Substitutions in a nanobody against bacterial thioredoxin

The target is thioredoxin from Bacteria: MVQLTRENFDEEVTEAVGRVLVDFWGPGCGPCRVMESVLEAVAARHPEVKVAQLDVAEHPDIAWAFRIVSVPTLLLFRDGVPVGEIVGAVPASRVEKLLAAA
The starting binder is a nanobody, numbered like the target sequentially along the chain: EVQLVESGGGLVQAGGSLRLSCAASGFTVSSGSTYWYRQAPGKEREWVAAINRKGRTNYADSVKGRFTISRDNSKNTVYLQMNSLKPEDTAVYYCNVLYRASGGKYESYWGQGTQVTVSS
No binding has been measured here; every structure and every effect described below is computed.

1. The first mutant puts leucine in place of Arg53, tyrosine in place of Arg56 and tyrosine in place of Asn58, all in CDR2, and it ranks far worse than the starting design in predicted binding. Arg53 begins against the target's Asp10, with salt bridges to Asp10 and Glu15. Arg56 rests on Asp79, while Asn58 hydrogen-bonds to the backbone of Asp79 and touches Val81. For the mutant, the model finds no trustworthy placement of the three new side chains. Uncharged leucine cannot form Arg53's salt bridges, which may be part of the loss, but the three changes cannot be separated. The starting design remains the working design.

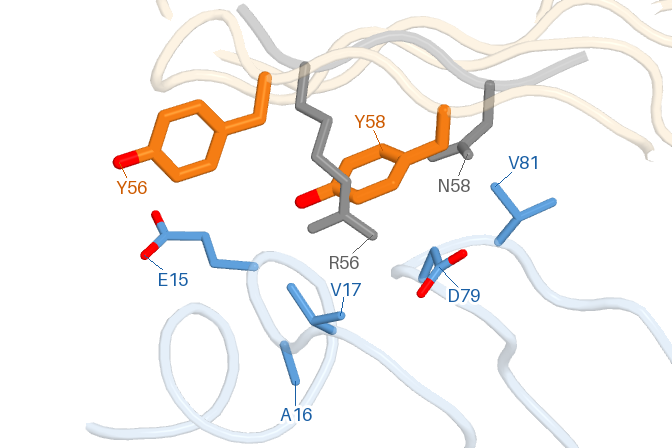
Close-up of tyrosine in place of Asn58 and Arg56, near target residues Glu15, Ala16, Val17, Asp79 and Val81, with the old side chains in gray, the new ones in orange and the target's residues in blue. Throughout, dashed lines are the polar contacts of just the one model drawn; some don't hold up in repeat predictions, and the text doesn't count them.

2. With arginine in place of Asn52, also in CDR2, predicted affinity increases by a large margin. Asn52 has only slight contact with the target's Thr14 and Glu15. Arg52 hydrogen-bonds to the backbone of Thr14, Ala16 and Asp79 and lies against Glu15 and Asp79. Its neighbors Arg53 and Lys54 each gain a hydrogen bond from their own backbone to Glu15, although Arg53 gives up its salt bridge there and Asn58 its bond to Asp79. The likely reason is that a long, positively charged side chain suits a surface bearing two acids. Arg52 is carried forward.

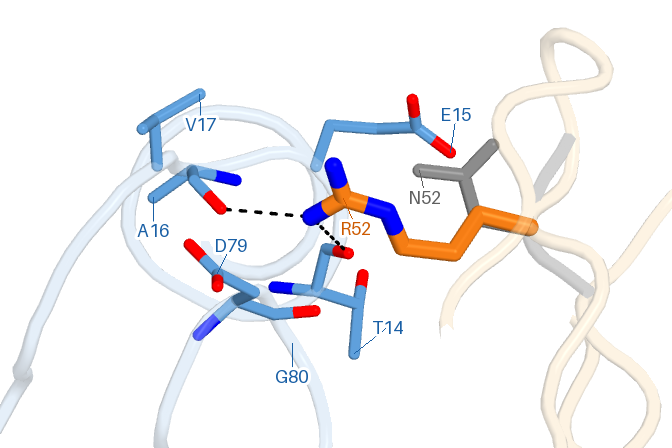
Close-up of arginine in place of Asn52, with target residues Thr14, Glu15, Ala16, Val17, Asp79 and Gly80.

3. Next come lysine in place of Asn58, lysine in place of Arg100 and glutamine in place of Gly104, the last two in CDR3; together they make a far poorer predicted binder. Lys58 does form a salt bridge with the target's Asp79, but it also sits near Arg78, which has the same charge. Lys100 keeps Arg100's hydrogen bond to the backbone of Arg6 yet loses the packing there and the salt bridge with Glu7. Gln104 adds little. Arg52 also loses its bond to Thr14 and its packing on Glu15. Repulsion from Arg78 may contribute, though no single substitution can be blamed. The working design is unchanged.

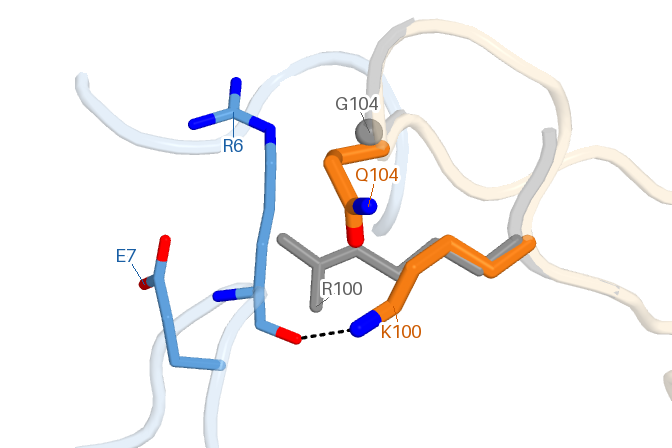
Close-up of lysine in place of Arg100 and glutamine in place of Gly104, with target residues Arg6 and Glu7.

4. Threonine in place of Tyr35, in CDR1, leaves predicted affinity about where it was. Tyr35 hydrogen-bonds to the backbone of the target's Gly80 and packs against Val81; Thr35 keeps only a light touch on Val81. Arg52 also loses its bonds to the backbone of Thr14 and Asp79, while the framework residue Trp47 gains contact with Val83. That extra apolar contact may offset some of the loss, but the contacts alone would suggest a poorer result than the one computed. Tyr35 stays in the working design.

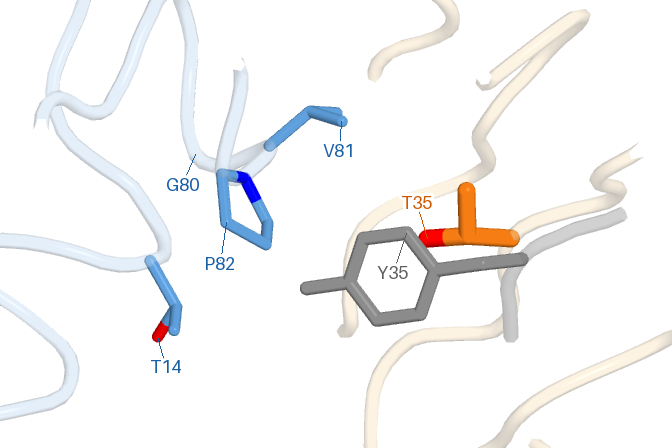
Close-up of threonine in place of Tyr35, with target residues Thr14, Gly80, Val81 and Pro82.

5. In CDR3, tyrosine in place of Lys105 produces a mutant that ranks about level with the working design. Lys105 lies against the target's Asp61, a natural neighbor for a positive charge. Tyr105 still covers Asp61 and reaches Arg6 as well. The wider contact of the aromatic ring plausibly makes up for the missing charge. With no predicted gain, the substitution is not kept, and Lys105 remains.

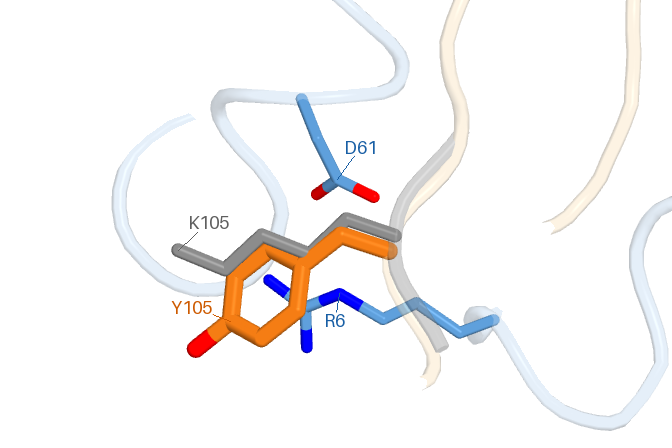
Close-up of tyrosine in place of Lys105, with target residues Arg6 and Asp61.

6. This mutant combines asparagine in place of Lys54, threonine in place of Arg56 and arginine in place of Ser108, and its computed binding goes down. Lys54 has a salt bridge with the target's Glu11; Asn54 cannot form one, though it keeps its backbone bond to Glu15 and its packing there. Arg56 only grazes Val17, and Thr56 has no lasting contact. Arg108 rests on Ala65, just as Ser108 does. Elsewhere, Tyr106 gains contact with Asp10, but Tyr35 loses its bond to Gly80 and Arg52 loses part of its hold on Ala16 and Asp79. The lost charge at position 54 may matter, but the trial does not isolate it. None of the three is adopted.

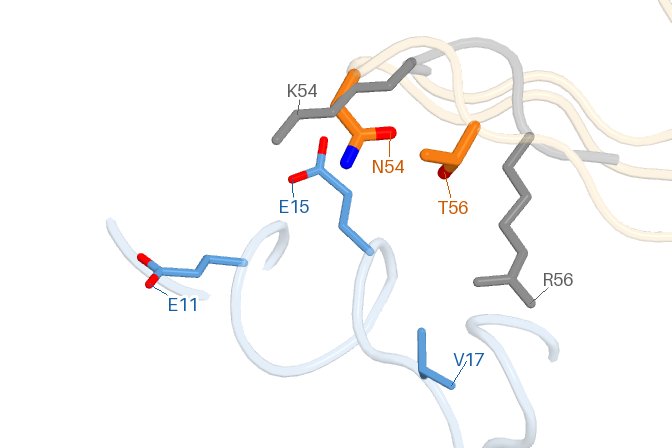
Close-up of asparagine in place of Lys54 and threonine in place of Arg56, with target residues Glu11, Glu15 and Val17.

7. Asparagine in place of Tyr35, aspartate in place of Arg100 and arginine in place of Tyr106 are tried together, and the mutant ranks far worse by prediction. Tyr106, in CDR3, packs on the target's Arg6, Phe9 and Ile62, hydrogen-bonds to the backbone of Asp10, and uses its own backbone to bond to Asp61. Arg100 pairs with Glu7, and Tyr35 holds Gly80 and Val81. None of the replacements settles into a dependable modelled position. Aspartate would place a negative charge near Glu7, a probable source of repulsion, but the shares of the three remain unknown. The working design stands.

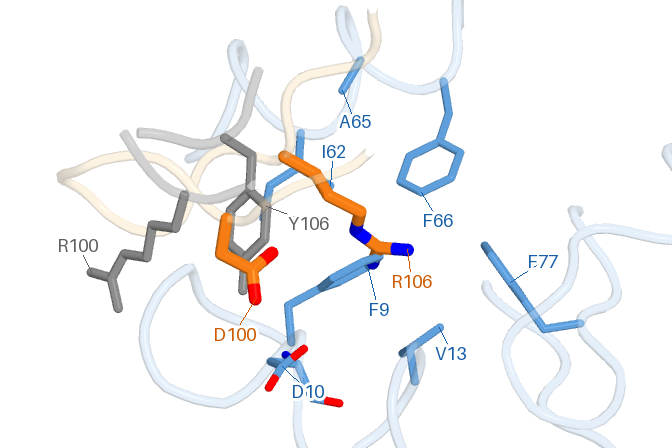
Close-up of arginine in place of Tyr106 and aspartate in place of Arg100, laid onto the earlier design's pose, with target residues Phe9, Asp10, Val13, Ile62, Ala65, Phe66 and Phe77.

8. Valine in place of Arg52, leucine in place of Tyr106 and arginine in place of Ser108 give a much poorer predicted binder. Arg52 supplies hydrogen bonds to the backbone of the target's Thr14, Ala16 and Asp79, and Tyr106 combines packing on Phe9 and Ile62 with a bond to the backbone of Asp10. Ser108 merely rests on Ala65. The modelled pose of the mutant is too uncertain to show what replaces these contacts. Valine and leucine have apolar side chains that cannot hydrogen-bond, which probably hurts, though the effects are not separated. All three original residues are retained.

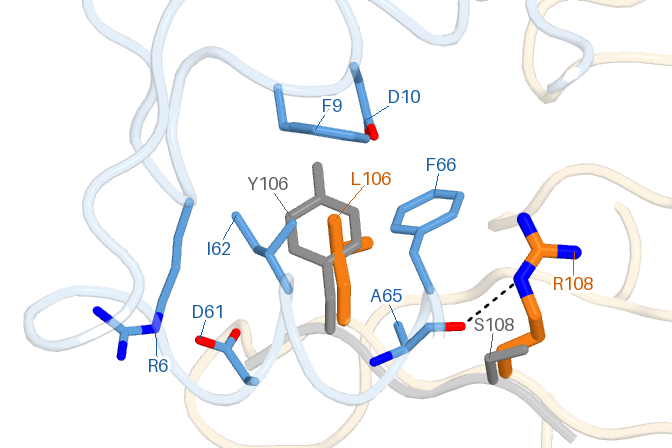
Close-up of leucine in place of Tyr106 and arginine in place of Ser108, with target residues Arg6, Phe9, Asp10, Asp61, Ile62, Ala65 and Phe66.

9. Lysine in place of Ser33, a single substitution in CDR1, sends computed binding down sharply. Ser33 makes only slight contact with the target's Glu15, and no reliable position is found for Lys33. A positive charge near Glu15 and Asp10 might look favorable on charge alone, so the contacts do not explain the size of this drop. Ser33 stays.

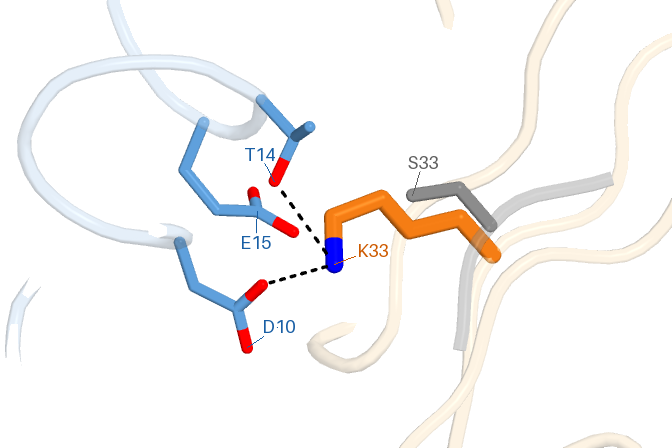
Close-up of lysine in place of Ser33, with target residues Asp10, Thr14 and Glu15.

10. Phenylalanine in place of Leu98, in CDR3, yields a mutant that ranks better in the predictions. Leu98 packs on the target's Phe66 alone. Phe98 reaches Phe9, Thr14, Ala65 and Phe66, and Tyr106 picks up a hydrogen bond to the backbone of Arg6. The larger aromatic side chain probably covers more of this largely apolar patch. Phe98 joins Arg52 in the working design.

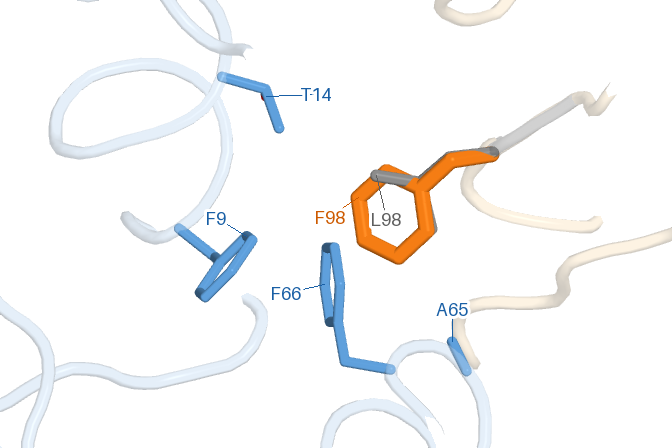
Close-up of phenylalanine in place of Leu98, with target residues Phe9, Thr14, Ala65 and Phe66.

11. Glutamine in place of Tyr35, tyrosine in place of Arg52 and tyrosine in place of Gly104 come next, and predicted affinity decreases heavily. Tyr35 and Arg52 together engage the target's Gly80, Val81, Thr14, Glu15, Ala16 and Asp79, whereas Gly104 only brushes Arg6. The model gives no convincing placement for any of the new side chains. Tyr52 lacks the positive charge that Arg52 brings to Glu15 and Asp79, a likely handicap, but this group cannot show how much each substitution costs. Nothing is carried forward.

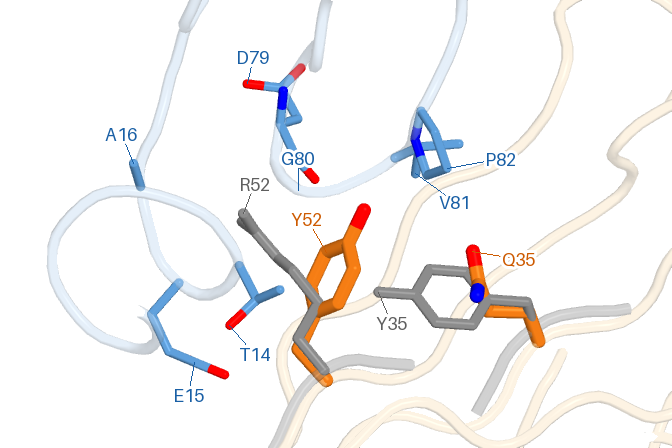
Close-up of tyrosine in place of Arg52 and glutamine in place of Tyr35, laid onto the earlier design's pose, with target residues Thr14, Glu15, Ala16, Asp79, Gly80, Val81 and Pro82.

12. Asparagine in place of Arg52 returns that position to its original residue, now alongside Phe98, and the mutant is a poorer predicted binder. The bonds to the backbone of the target's Thr14, Ala16 and Asp79 disappear, leaving light contact with Thr14 and Glu15. Arg53 regains a salt bridge with Glu15 and packing on Asp10, but it and Lys54 lose their salt bridges with Glu11. The shorter, uncharged asparagine probably cannot replace what arginine does here. Arg52 remains.

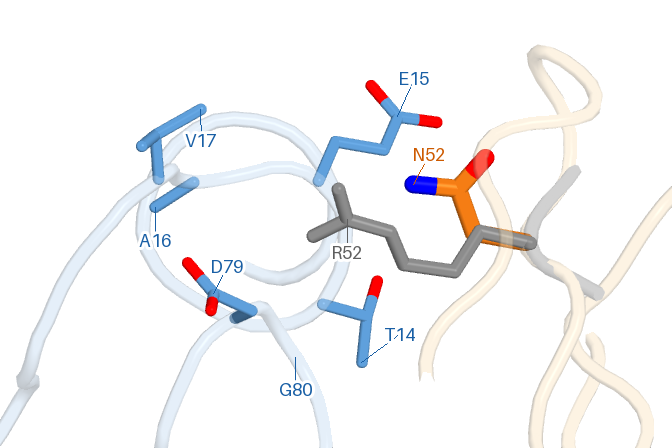
Close-up of asparagine in place of Arg52, with target residues Thr14, Glu15, Ala16, Val17, Asp79 and Gly80.

13. Arginine in place of Lys105 makes no real difference to predicted affinity. Both side chains lie against the target's Asp61, and both hold a positive charge close to that of Arg6. Since charge and contacts are alike, a similar result is unsurprising. Lys105 is left in place.

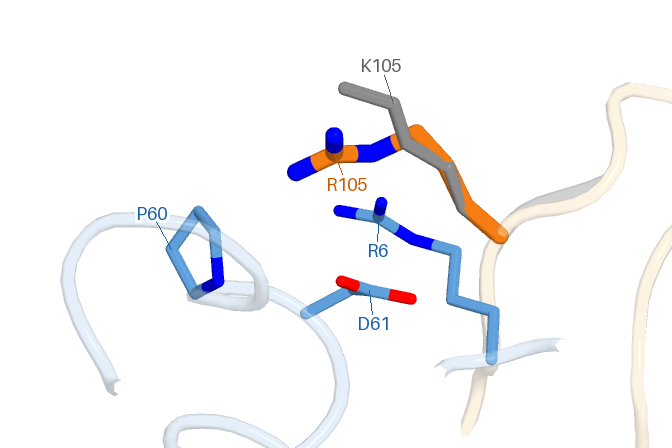
Close-up of arginine in place of Lys105, with target residues Arg6, Pro60 and Asp61.

14. Asparagine in place of Arg52, alanine in place of Phe98 and tyrosine in place of Arg100 form a mutant that ranks far worse in computed binding. Asn52 again has little hold. Ala98 keeps just a trace of contact with the target's Phe66, where Phe98 also covers Phe9, Thr14 and Ala65. Tyr100 hydrogen-bonds to Glu7 and packs on Arg6 and Glu7, but it has no charge to pair with Glu7. Asparagine at position 52 alone costs less, so the other two probably add to the loss, perhaps through alanine's small size; their shares are unresolved. The working design does not change.

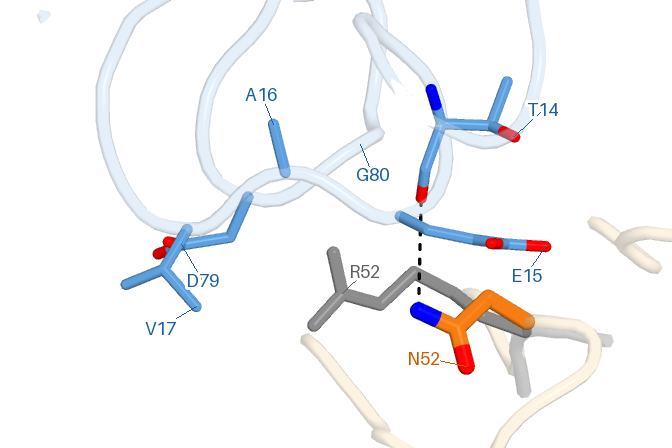
Close-up of asparagine in place of Arg52, with target residues Thr14, Glu15, Ala16, Val17, Asp79 and Gly80.

15. Glutamine in place of Tyr35, now on its own, causes a large fall in predicted affinity. The bond to the backbone of the target's Gly80 and the packing on Val81 both go, and Gln35 finds no stable partner. A polar amide may sit poorly beside Val81 and Pro82. Threonine, which also loses the bond to Gly80, is tolerated, so that bond alone cannot account for the drop. Tyr35 is kept.

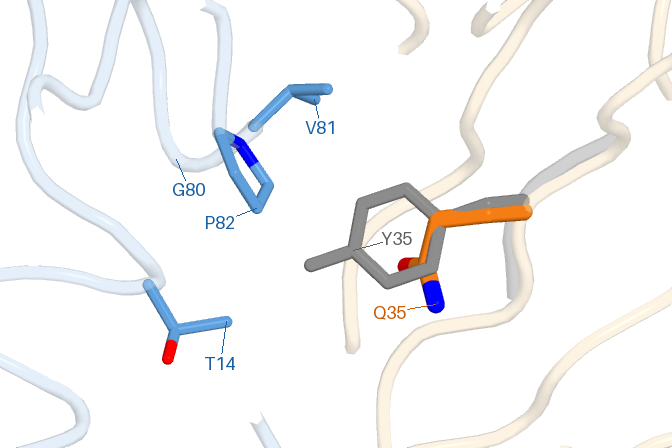
Close-up of glutamine in place of Tyr35, with target residues Thr14, Gly80, Val81 and Pro82.

16. Serine in place of Arg56, asparagine in place of Gly103 and arginine in place of Lys105 together make a better predicted binder. Neither Ser56 nor Asn103 has a steady contact with the target, and Arg105 repeats Lys105's packing on Asp61. The one new contact is made by Asn58, which hydrogen-bonds to the backbone of Asp79. Arginine at position 105 has no clear effect alone, so the gain probably depends on the other two or on the combination; the contacts do not settle which. All three enter the working design.

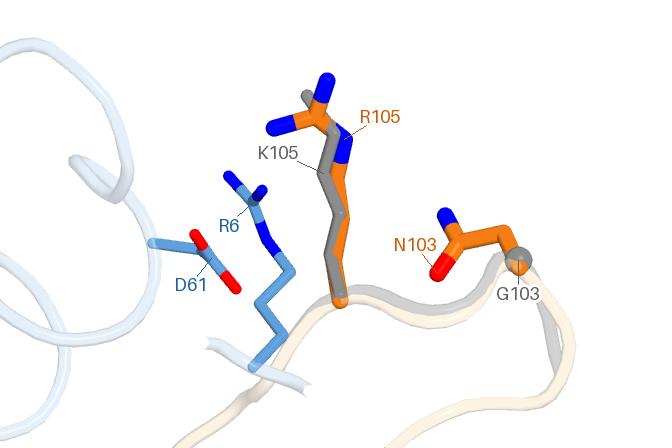
Close-up of arginine in place of Lys105 and asparagine in place of Gly103, with target residues Arg6 and Asp61.

17. With histidine in place of Arg100, computed binding goes down. Arg100 hydrogen-bonds to the backbone of the target's Arg6, packs on that residue and forms a salt bridge with Glu7. His100 retains only faint contact with Arg6. Histidine is shorter and usually carries less positive charge, which probably explains the lost pairing with Glu7. Arg100 stays.

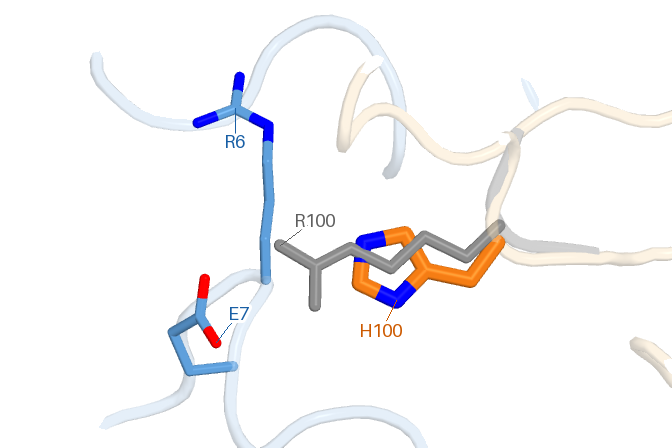
Close-up of histidine in place of Arg100, with target residues Arg6 and Glu7.

18. Phenylalanine in place of Tyr35, lysine in place of Arg53 and valine in place of Arg105 give a mutant that ranks worse by prediction. Phe35 loses the bond to the target's Gly80 but packs on both Val81 and Pro82. Lys53 preserves the salt bridge with Asp10 and the backbone bond to Glu15. Val105 still touches Asp61, without a charge to attract it. Lys54 loses its backbone bond to Glu15, while Tyr106 gains packing on Asp10. These mixed changes do not identify the cause, and none of the substitutions is kept.

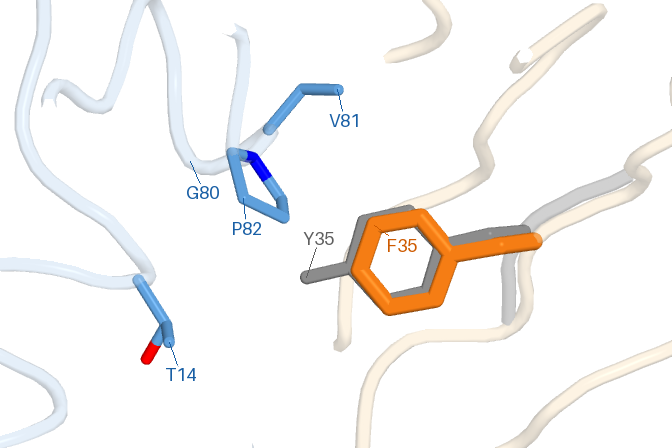
Close-up of phenylalanine in place of Tyr35, with target residues Thr14, Gly80, Val81 and Pro82.

The best-ranked design is therefore the mutant from paragraph 16, which carries Arg52, Ser56, Phe98, Asn103 and Arg105. Its predicted affinity is far above that of the starting nanobody.

Final design: EVQLVESGGGLVQAGGSLRLSCAASGFTVSSGSTYWYRQAPGKEREWVAAIRRKGSTNYADSVKGRFTISRDNSKNTVYLQMNSLKPEDTAVYYCNVFYRASNGRYESYWGQGTQVTVSS

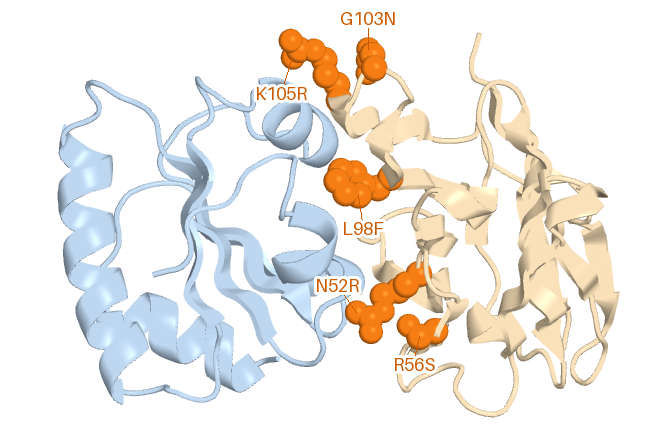
The whole final complex, with the target in pale blue, the binder in pale orange and the side chains that differ from the start shown as orange spheres.

For this face of thioredoxin, the predictions favor a binder that matches charge at the edges and aromatic bulk in the middle. Position 52 most clearly wants arginine, long and positive, reaching the backbone of Thr14, Ala16 and Asp79 beside Glu15; asparagine is worse there even alone. Position 98 favors phenylalanine over leucine against Phe9, Ala65 and Phe66, and alanine appears only in a mutant that fares badly. Position 100 favors arginine, near Arg6 and Glu7: histidine alone is worse, and lysine, aspartate and tyrosine occur only in losing groups.

Tyrosine is the safe choice at position 35. Threonine is tolerated and glutamine is strongly disfavored, while asparagine and phenylalanine were tested only in company. Tyrosine at position 106 and a positive side chain at position 53 also look worth keeping, though no single substitution tests either. Position 105 is forgiving, since lysine, arginine and tyrosine rank alike. Lysine at position 33 is best avoided, even with acids nearby. The benefit of Ser56 and Asn103 is predicted only for the set that includes Arg105, so it should not be credited to either one.